Side-chain mutations in a minibinder against a molybdopterin synthase sulfur carrier subunit

Target, the molybdopterin synthase sulfur carrier subunit from Chloroflexota: MNLTVKLFATLKDKAQANQLVLELEQQLPTVQDLLSQIVVQNPSLASSMKSILVAVNHEFAFSEQILGPNDDIAIFPPVSGG

Starting binder, 78 residues: PDPEFARQLRALRELKARLLAIGTERSRELAGNVQELIDLVEEMFRETFAEIAKRIVRRYYERFVELEREEAEIKARQ

The site centred on a hydrophobic strand surface of the target, including F8, L53, A55, A74 and F76. Around it lay the target's K6 and K12, its H58–F60 loop and its P77–G82 tail. The binder covered this area with helices 2 and 3 and the loop between them.

All structures and effects on binding were computational predictions, and none was measured. Each step made one mutation in the template, meaning the best design so far, and was judged against it.

1. The first mutation was T to G at position 48, in the binder's loop, where the backbone hydrogen-bonded to target H58. Here glycine raised predicted binding greatly, and the variant became the template. The same hydrogen bond remained, so the contacts did not explain the gain. Glycine may have allowed a backbone turn that was strained with threonine.

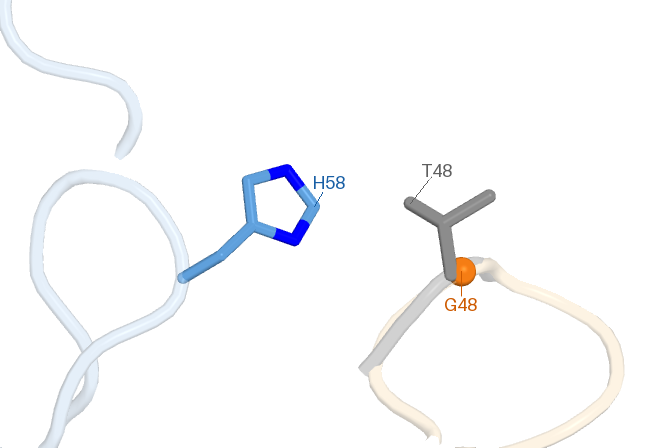
T to G at position 48 beside target H58, with the old side chain gray, the new one orange and the target blue. The close-ups each come from a single predicted structure, whose polar contacts are dashed; the text goes by what most predictions agree on, which may be fewer bonds.

2. I to L at position 52 changed a helix 3 residue that lay against target H58, E59 and F60. Predicted binding after the mutation was better than that of the template, and L52 was carried forward. Leucine still touched target E59 and F60, though not H58. Branching farther from the backbone probably suited the helix or the fit against this loop.

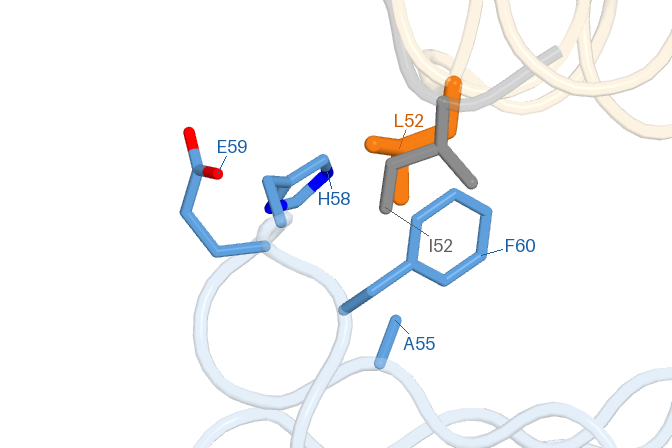
I to L at position 52, with target A55, H58, E59 and F60.

3. P to M at position 1 altered the binder's N-terminus, which had no stable contact with the target. Introduced into the binder, methionine conserved the predicted affinity, and the template stayed as it was. It found no lasting partner either, and the loss of binder L67's contact with target G81 apparently mattered little.

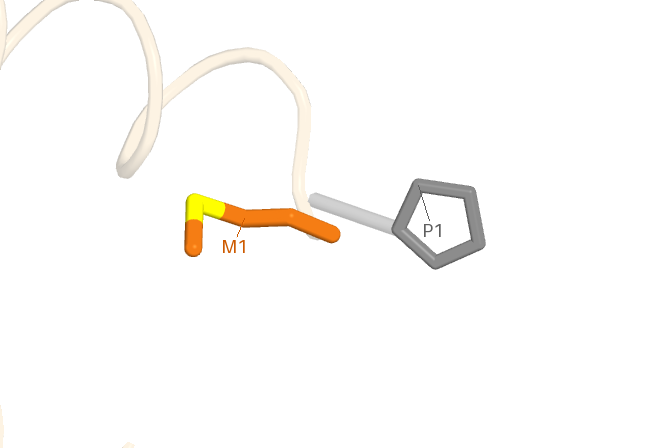
P to M at position 1, with no target residue near enough to draw.

4. L to F at position 67 replaced a helix 3 side chain resting on target G81. The variant's computed affinity seemed about the same as the template's, so leucine stayed. Phenylalanine reached both G81 and G82 of the target, but terminal glycines presumably offered little surface to bury.

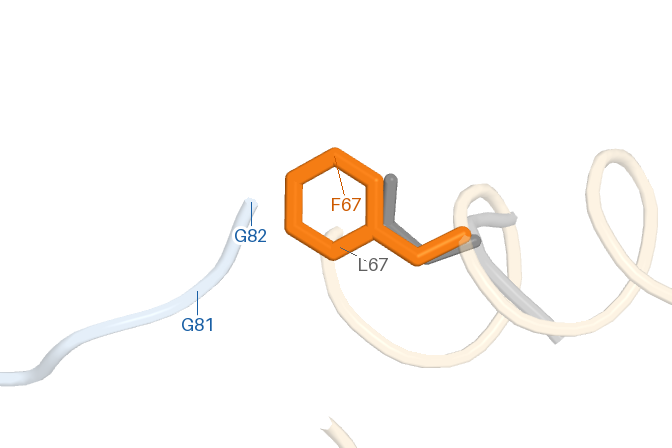
L to F at position 67, with target G81 and G82.

5. E to W at position 47, in helix 2, replaced a glutamate that formed a salt bridge with target K6 and touched target F8. Here tryptophan lowered predicted binding and was not kept. It still met F8, but the salt bridge disappeared, as did binder L67's contact with target G81. A large ring was apparently no substitute for the charge pair.

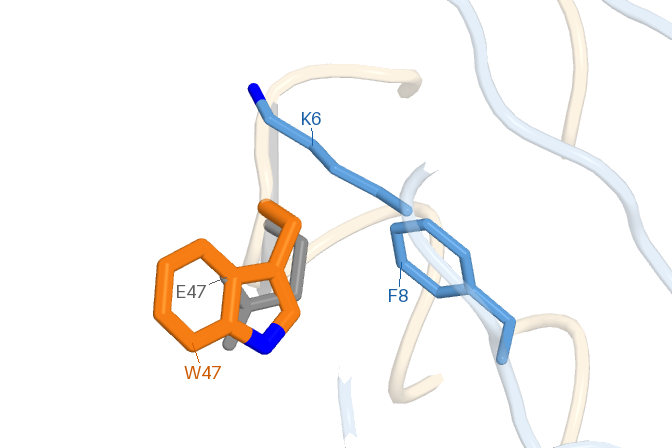
E to W at position 47, with target K6 and F8.

6. Next came E to V at position 43, in helix 2. This glutamate leaned on target F8, hydrogen-bonded to the backbone of target A9 and formed a salt bridge with target K12. Modelled binding after the mutation was worse than that of the template, which was retained. Valine kept only the F8 contact, and binder M44 and L67 lost target F8 and G81, respectively. A new hydrogen bond from binder E36 to target S80 seemingly could not replace glutamate's polar interactions.

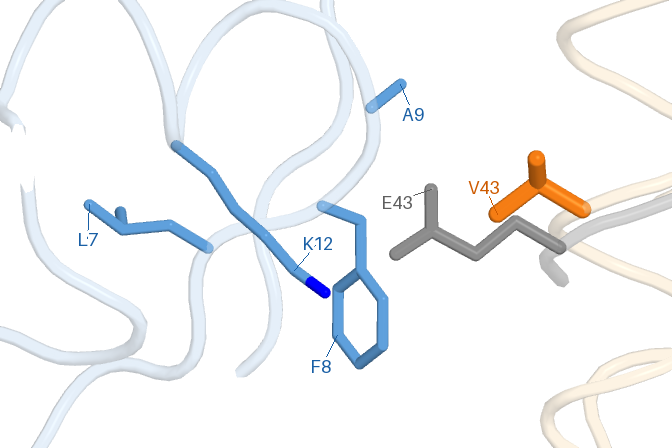
E to V at position 43, with target L7, F8, A9 and K12.

7. L to M at position 67 returned to the leucine beside target G81. Once introduced, methionine left the expected affinity essentially unchanged and was not adopted. It made the same contact, suggesting that various hydrophobic side chains served equally well here.

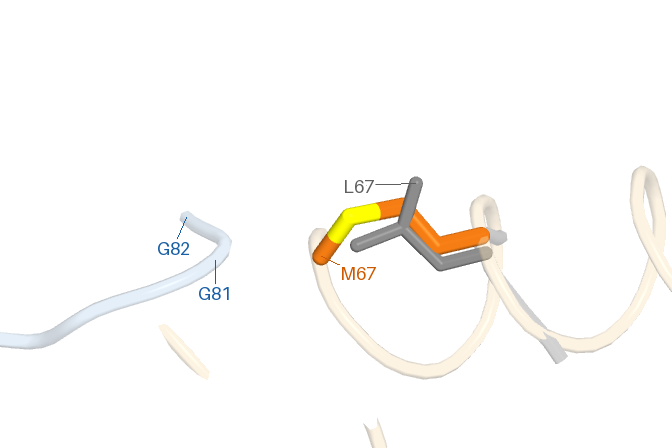
L to M at position 67, with target G81 and G82.

8. I to Y at position 56 changed a helix 3 residue packed against target L53 and F60. The variant's predicted affinity was lower than the template's, and it was set aside. Tyrosine touched target L53 and F76 and hydrogen-bonded to the backbone of target F76 and P77. Binder E36 and Y60 also gained hydrogen bonds to the target's tail, while binder R55 lost its salt bridge to target E59 and binder L67 left target G81. The bulky ring may have shifted the helix at a cost the added bonds did not repay.

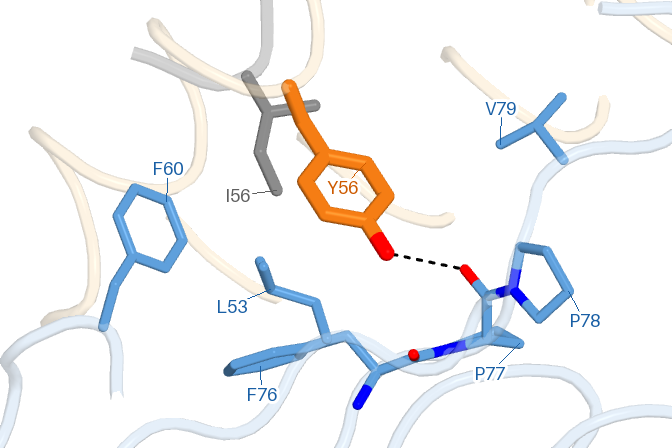
I to Y at position 56, with target L53, F60, F76 and P77.

9. M to I at position 44 replaced a helix 2 residue spanning target F8 and F76. Here isoleucine lowered modelled binding sharply, so methionine stayed. The new side chain reached only F8. Binder L40 lost target P77 and binder F49 lost target A74 and F76, although binder N33 and E36 gained hydrogen bonds to target S80. Methionine's long, flexible chain probably fitted the aromatic surface in a way that a shorter, branched one could not.

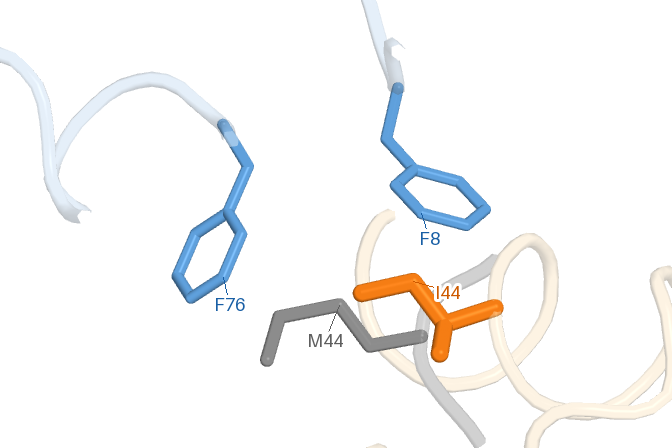
M to I at position 44, with target F8 and F76.

10. R to W at position 55, in helix 3, replaced an arginine that formed a salt bridge with target E59 and lay on target F60. Computed binding afterwards was on par with that of the template, which was unchanged. Tryptophan kept the F60 contact without the salt bridge, and binder L67 parted from target G81. This charge pair seemed dispensable.

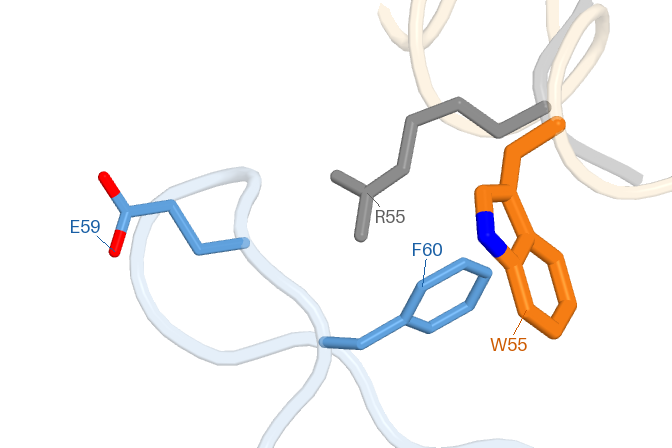
R to W at position 55, with target E59 and F60.

11. E to W at position 43 again replaced the glutamate that engaged target F8, A9 and K12. Introduced into the binder, tryptophan severely compromised the predicted affinity and was rejected. The binder could not be placed reliably, so no new contacts could be read. Lost polar interactions and crowding were both plausible causes.

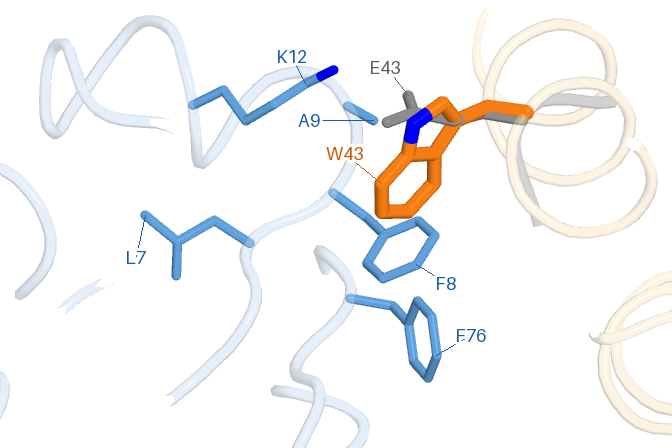
E to W at position 43, with the variant laid onto the template's pose near target F8, A9, K12 and F76.

12. L to P at position 40 changed a helix 2 residue in contact with target A9, F76 and P77. The variant's expected affinity was far below the template's, and leucine remained. No trustworthy bound arrangement emerged. Proline lacks the amide hydrogen used in helical hydrogen bonding, so it probably distorted the helix as well as removing leucine's packing.

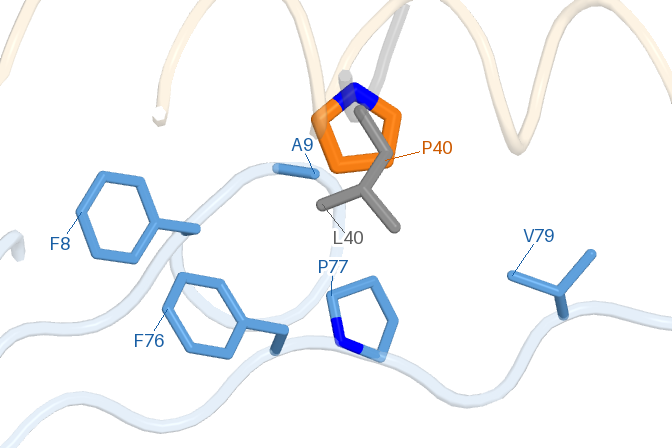
L to P at position 40, with target A9, F76 and P77.

13. E to Y at position 43 put a phenol ring where glutamate had met target F8, A9 and K12. Here the mutation lowered predicted binding greatly and was dropped. Tyrosine touched only F8. Binder L40, M44 and L67 lost target P77, F8 and G81, respectively, while binder E36 gained a hydrogen bond to target S80. Together with valine and tryptophan, this suggested that losing the carboxylate was costly and that added bulk made it worse.

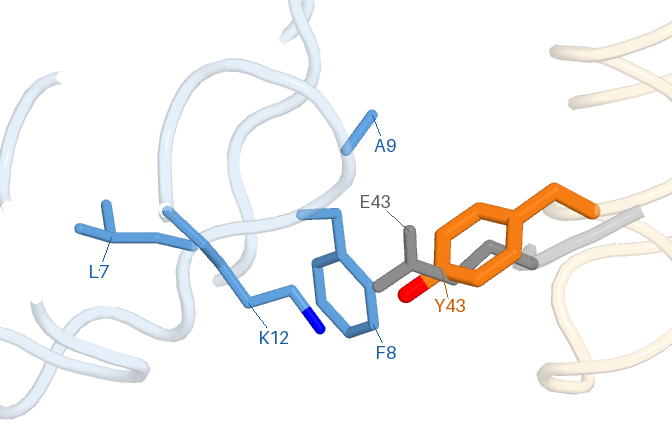
E to Y at position 43, with target L7, F8, A9 and K12.

14. L to V at position 40 shortened the side chain that reached target A9, F76 and P77. Predicted binding after this mutation was much worse than that of the template, which again stood. Valine retained only P77, and binder M44 lost target F8. Valine was probably too short to reach target F76, and it is also less suited to helices.

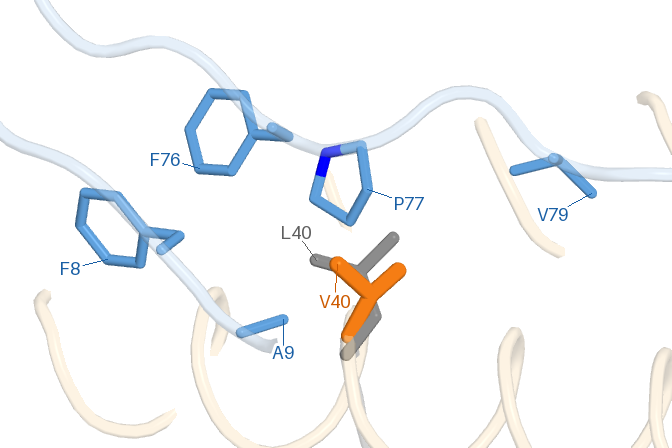
L to V at position 40, with target F8, A9, F76 and P77.

15. I to V at position 56 trimmed a carbon from the residue lying on target L53 and F60. Introduced into the binder, valine improved the computed affinity and entered the template. It touched target F60 and F76, and binder E36 gained packing against target V79 and hydrogen bonds to target S80. Binder L40, F49 and L52 gave up target P77, F76 and E59, respectively. A smaller residue may have let the helices settle more comfortably, consistent with the result for tyrosine.

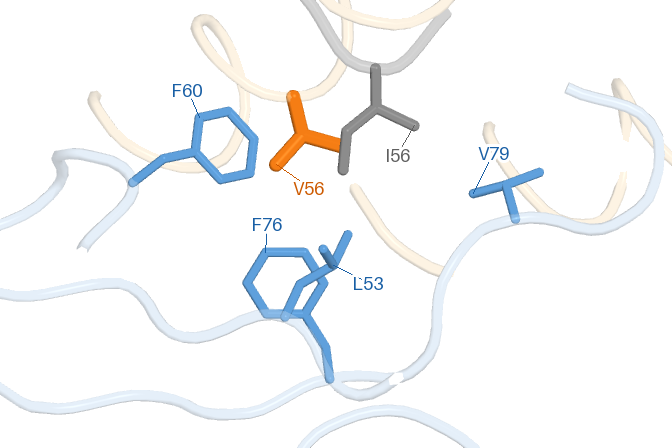
I to V at position 56, with target L53, F60, F76 and V79.

16. G to S at position 48 changed the loop glycine, which by then only grazed target H58. The variant's modelled affinity was lower than the template's, so glycine stayed. Serine also just brushed H58. The packing that binder L40, F49 and L52 had lost in step 15 returned, and binder E36 lost the contacts it had gained. As with threonine, a side chain here may have hindered the loop's preferred shape.

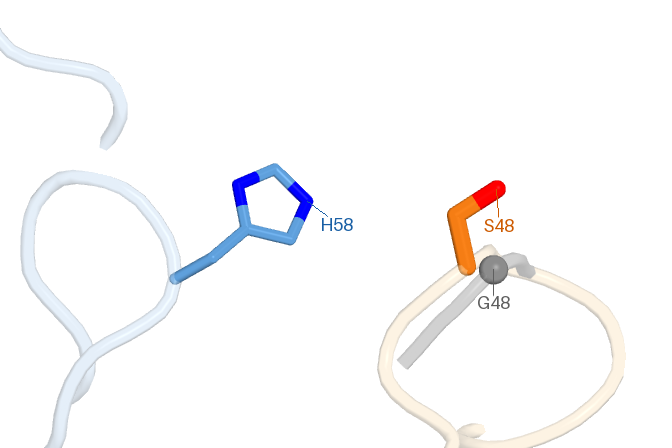
G to S at position 48 near target H58, with the old binder laid onto the new pose.

17. L to A at position 52 cut back a residue that now packed against target A55, H58 and F76 and made a backbone hydrogen bond to H58. Here alanine lowered expected binding steeply and was discarded. It touched only target F60, and binder E36, E47 and E51 lost packing against target S80, K6 and H58, respectively. A methyl group probably could not fill the space leucine had occupied.

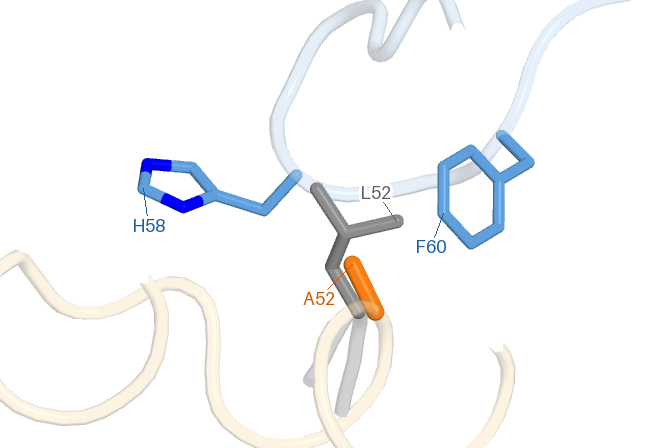
L to A at position 52 near target H58 and F60, with the old binder laid onto the new pose.

18. L to F at position 40 enlarged a residue that, in this template, rested on target F76. Predicted binding afterwards was far worse than that of the template, and leucine was kept. The modelled complex was too uncertain to interpret. The rigid ring may have been too large for a space in which valine had seemed too small.

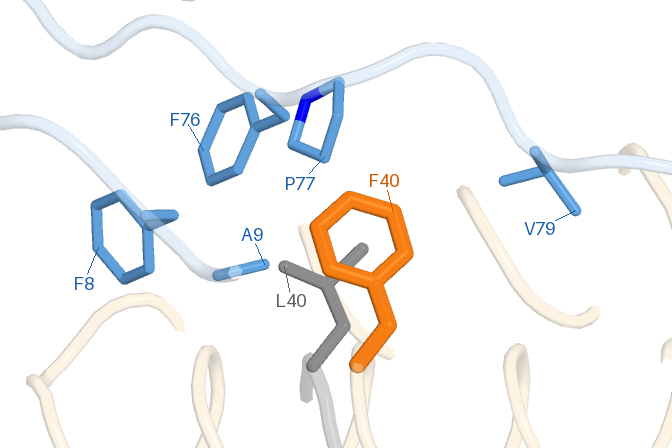
L to F at position 40, with target F8, A9, F76, P77 and V79.

19. R to L at position 55 replaced an arginine that now lay along target E59 and F60 and hydrogen-bonded to the backbone of target H58. Once introduced, leucine conserved the predicted affinity, leaving the template unchanged. It kept the packing but not the hydrogen bond. Binder E47 gained a salt bridge with target K12, while binder F49 and L52 lost target A74 and H58, respectively. As with tryptophan, covering target F60 seemed sufficient.

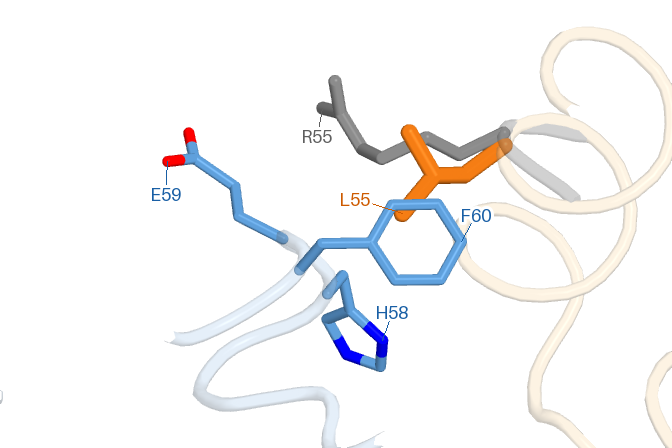
R to L at position 55, with target H58, E59 and F60.

The best design combined T to G at position 48, I to L at position 52 and I to V at position 56. It was predicted to bind far better than the starting binder, with a confidently modelled interface.

Final binder: PDPEFARQLRALRELKARLLAIGTERSRELAGNVQELIDLVEEMFREGFAELAKRVVRRYYERFVELEREEAEIKARQ

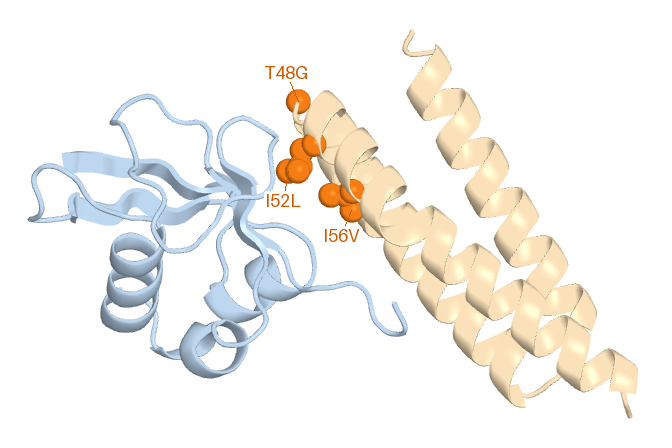
The final complex, with the target pale blue, the binder pale orange and the side chains that differ from the start as orange spheres.

The predictions favored a binder that covered target F8 and F76 with closely fitted hydrophobic side chains: leucine at 40, methionine at 44, leucine at 52 and the smaller valine at 56. They also favored glutamates at binder positions 43 and 47, paired with target K12 and K6, and glycine at loop position 48. Binder F49 added packing on the target's strands, and binder E36, L37, Y60 and F64 lined its tail, though none of these was varied. Binder positions 1, 55 and 67 tolerated the substitutions tried without benefit.

The changes to avoid, according to the predictions, were replacing either glutamate with a hydrophobic or aromatic residue, putting proline, valine or phenylalanine at 40, and using isoleucine at 44, serine or threonine at 48, alanine at 52 or tyrosine at 56. A close fit appeared to matter more than additional contacts.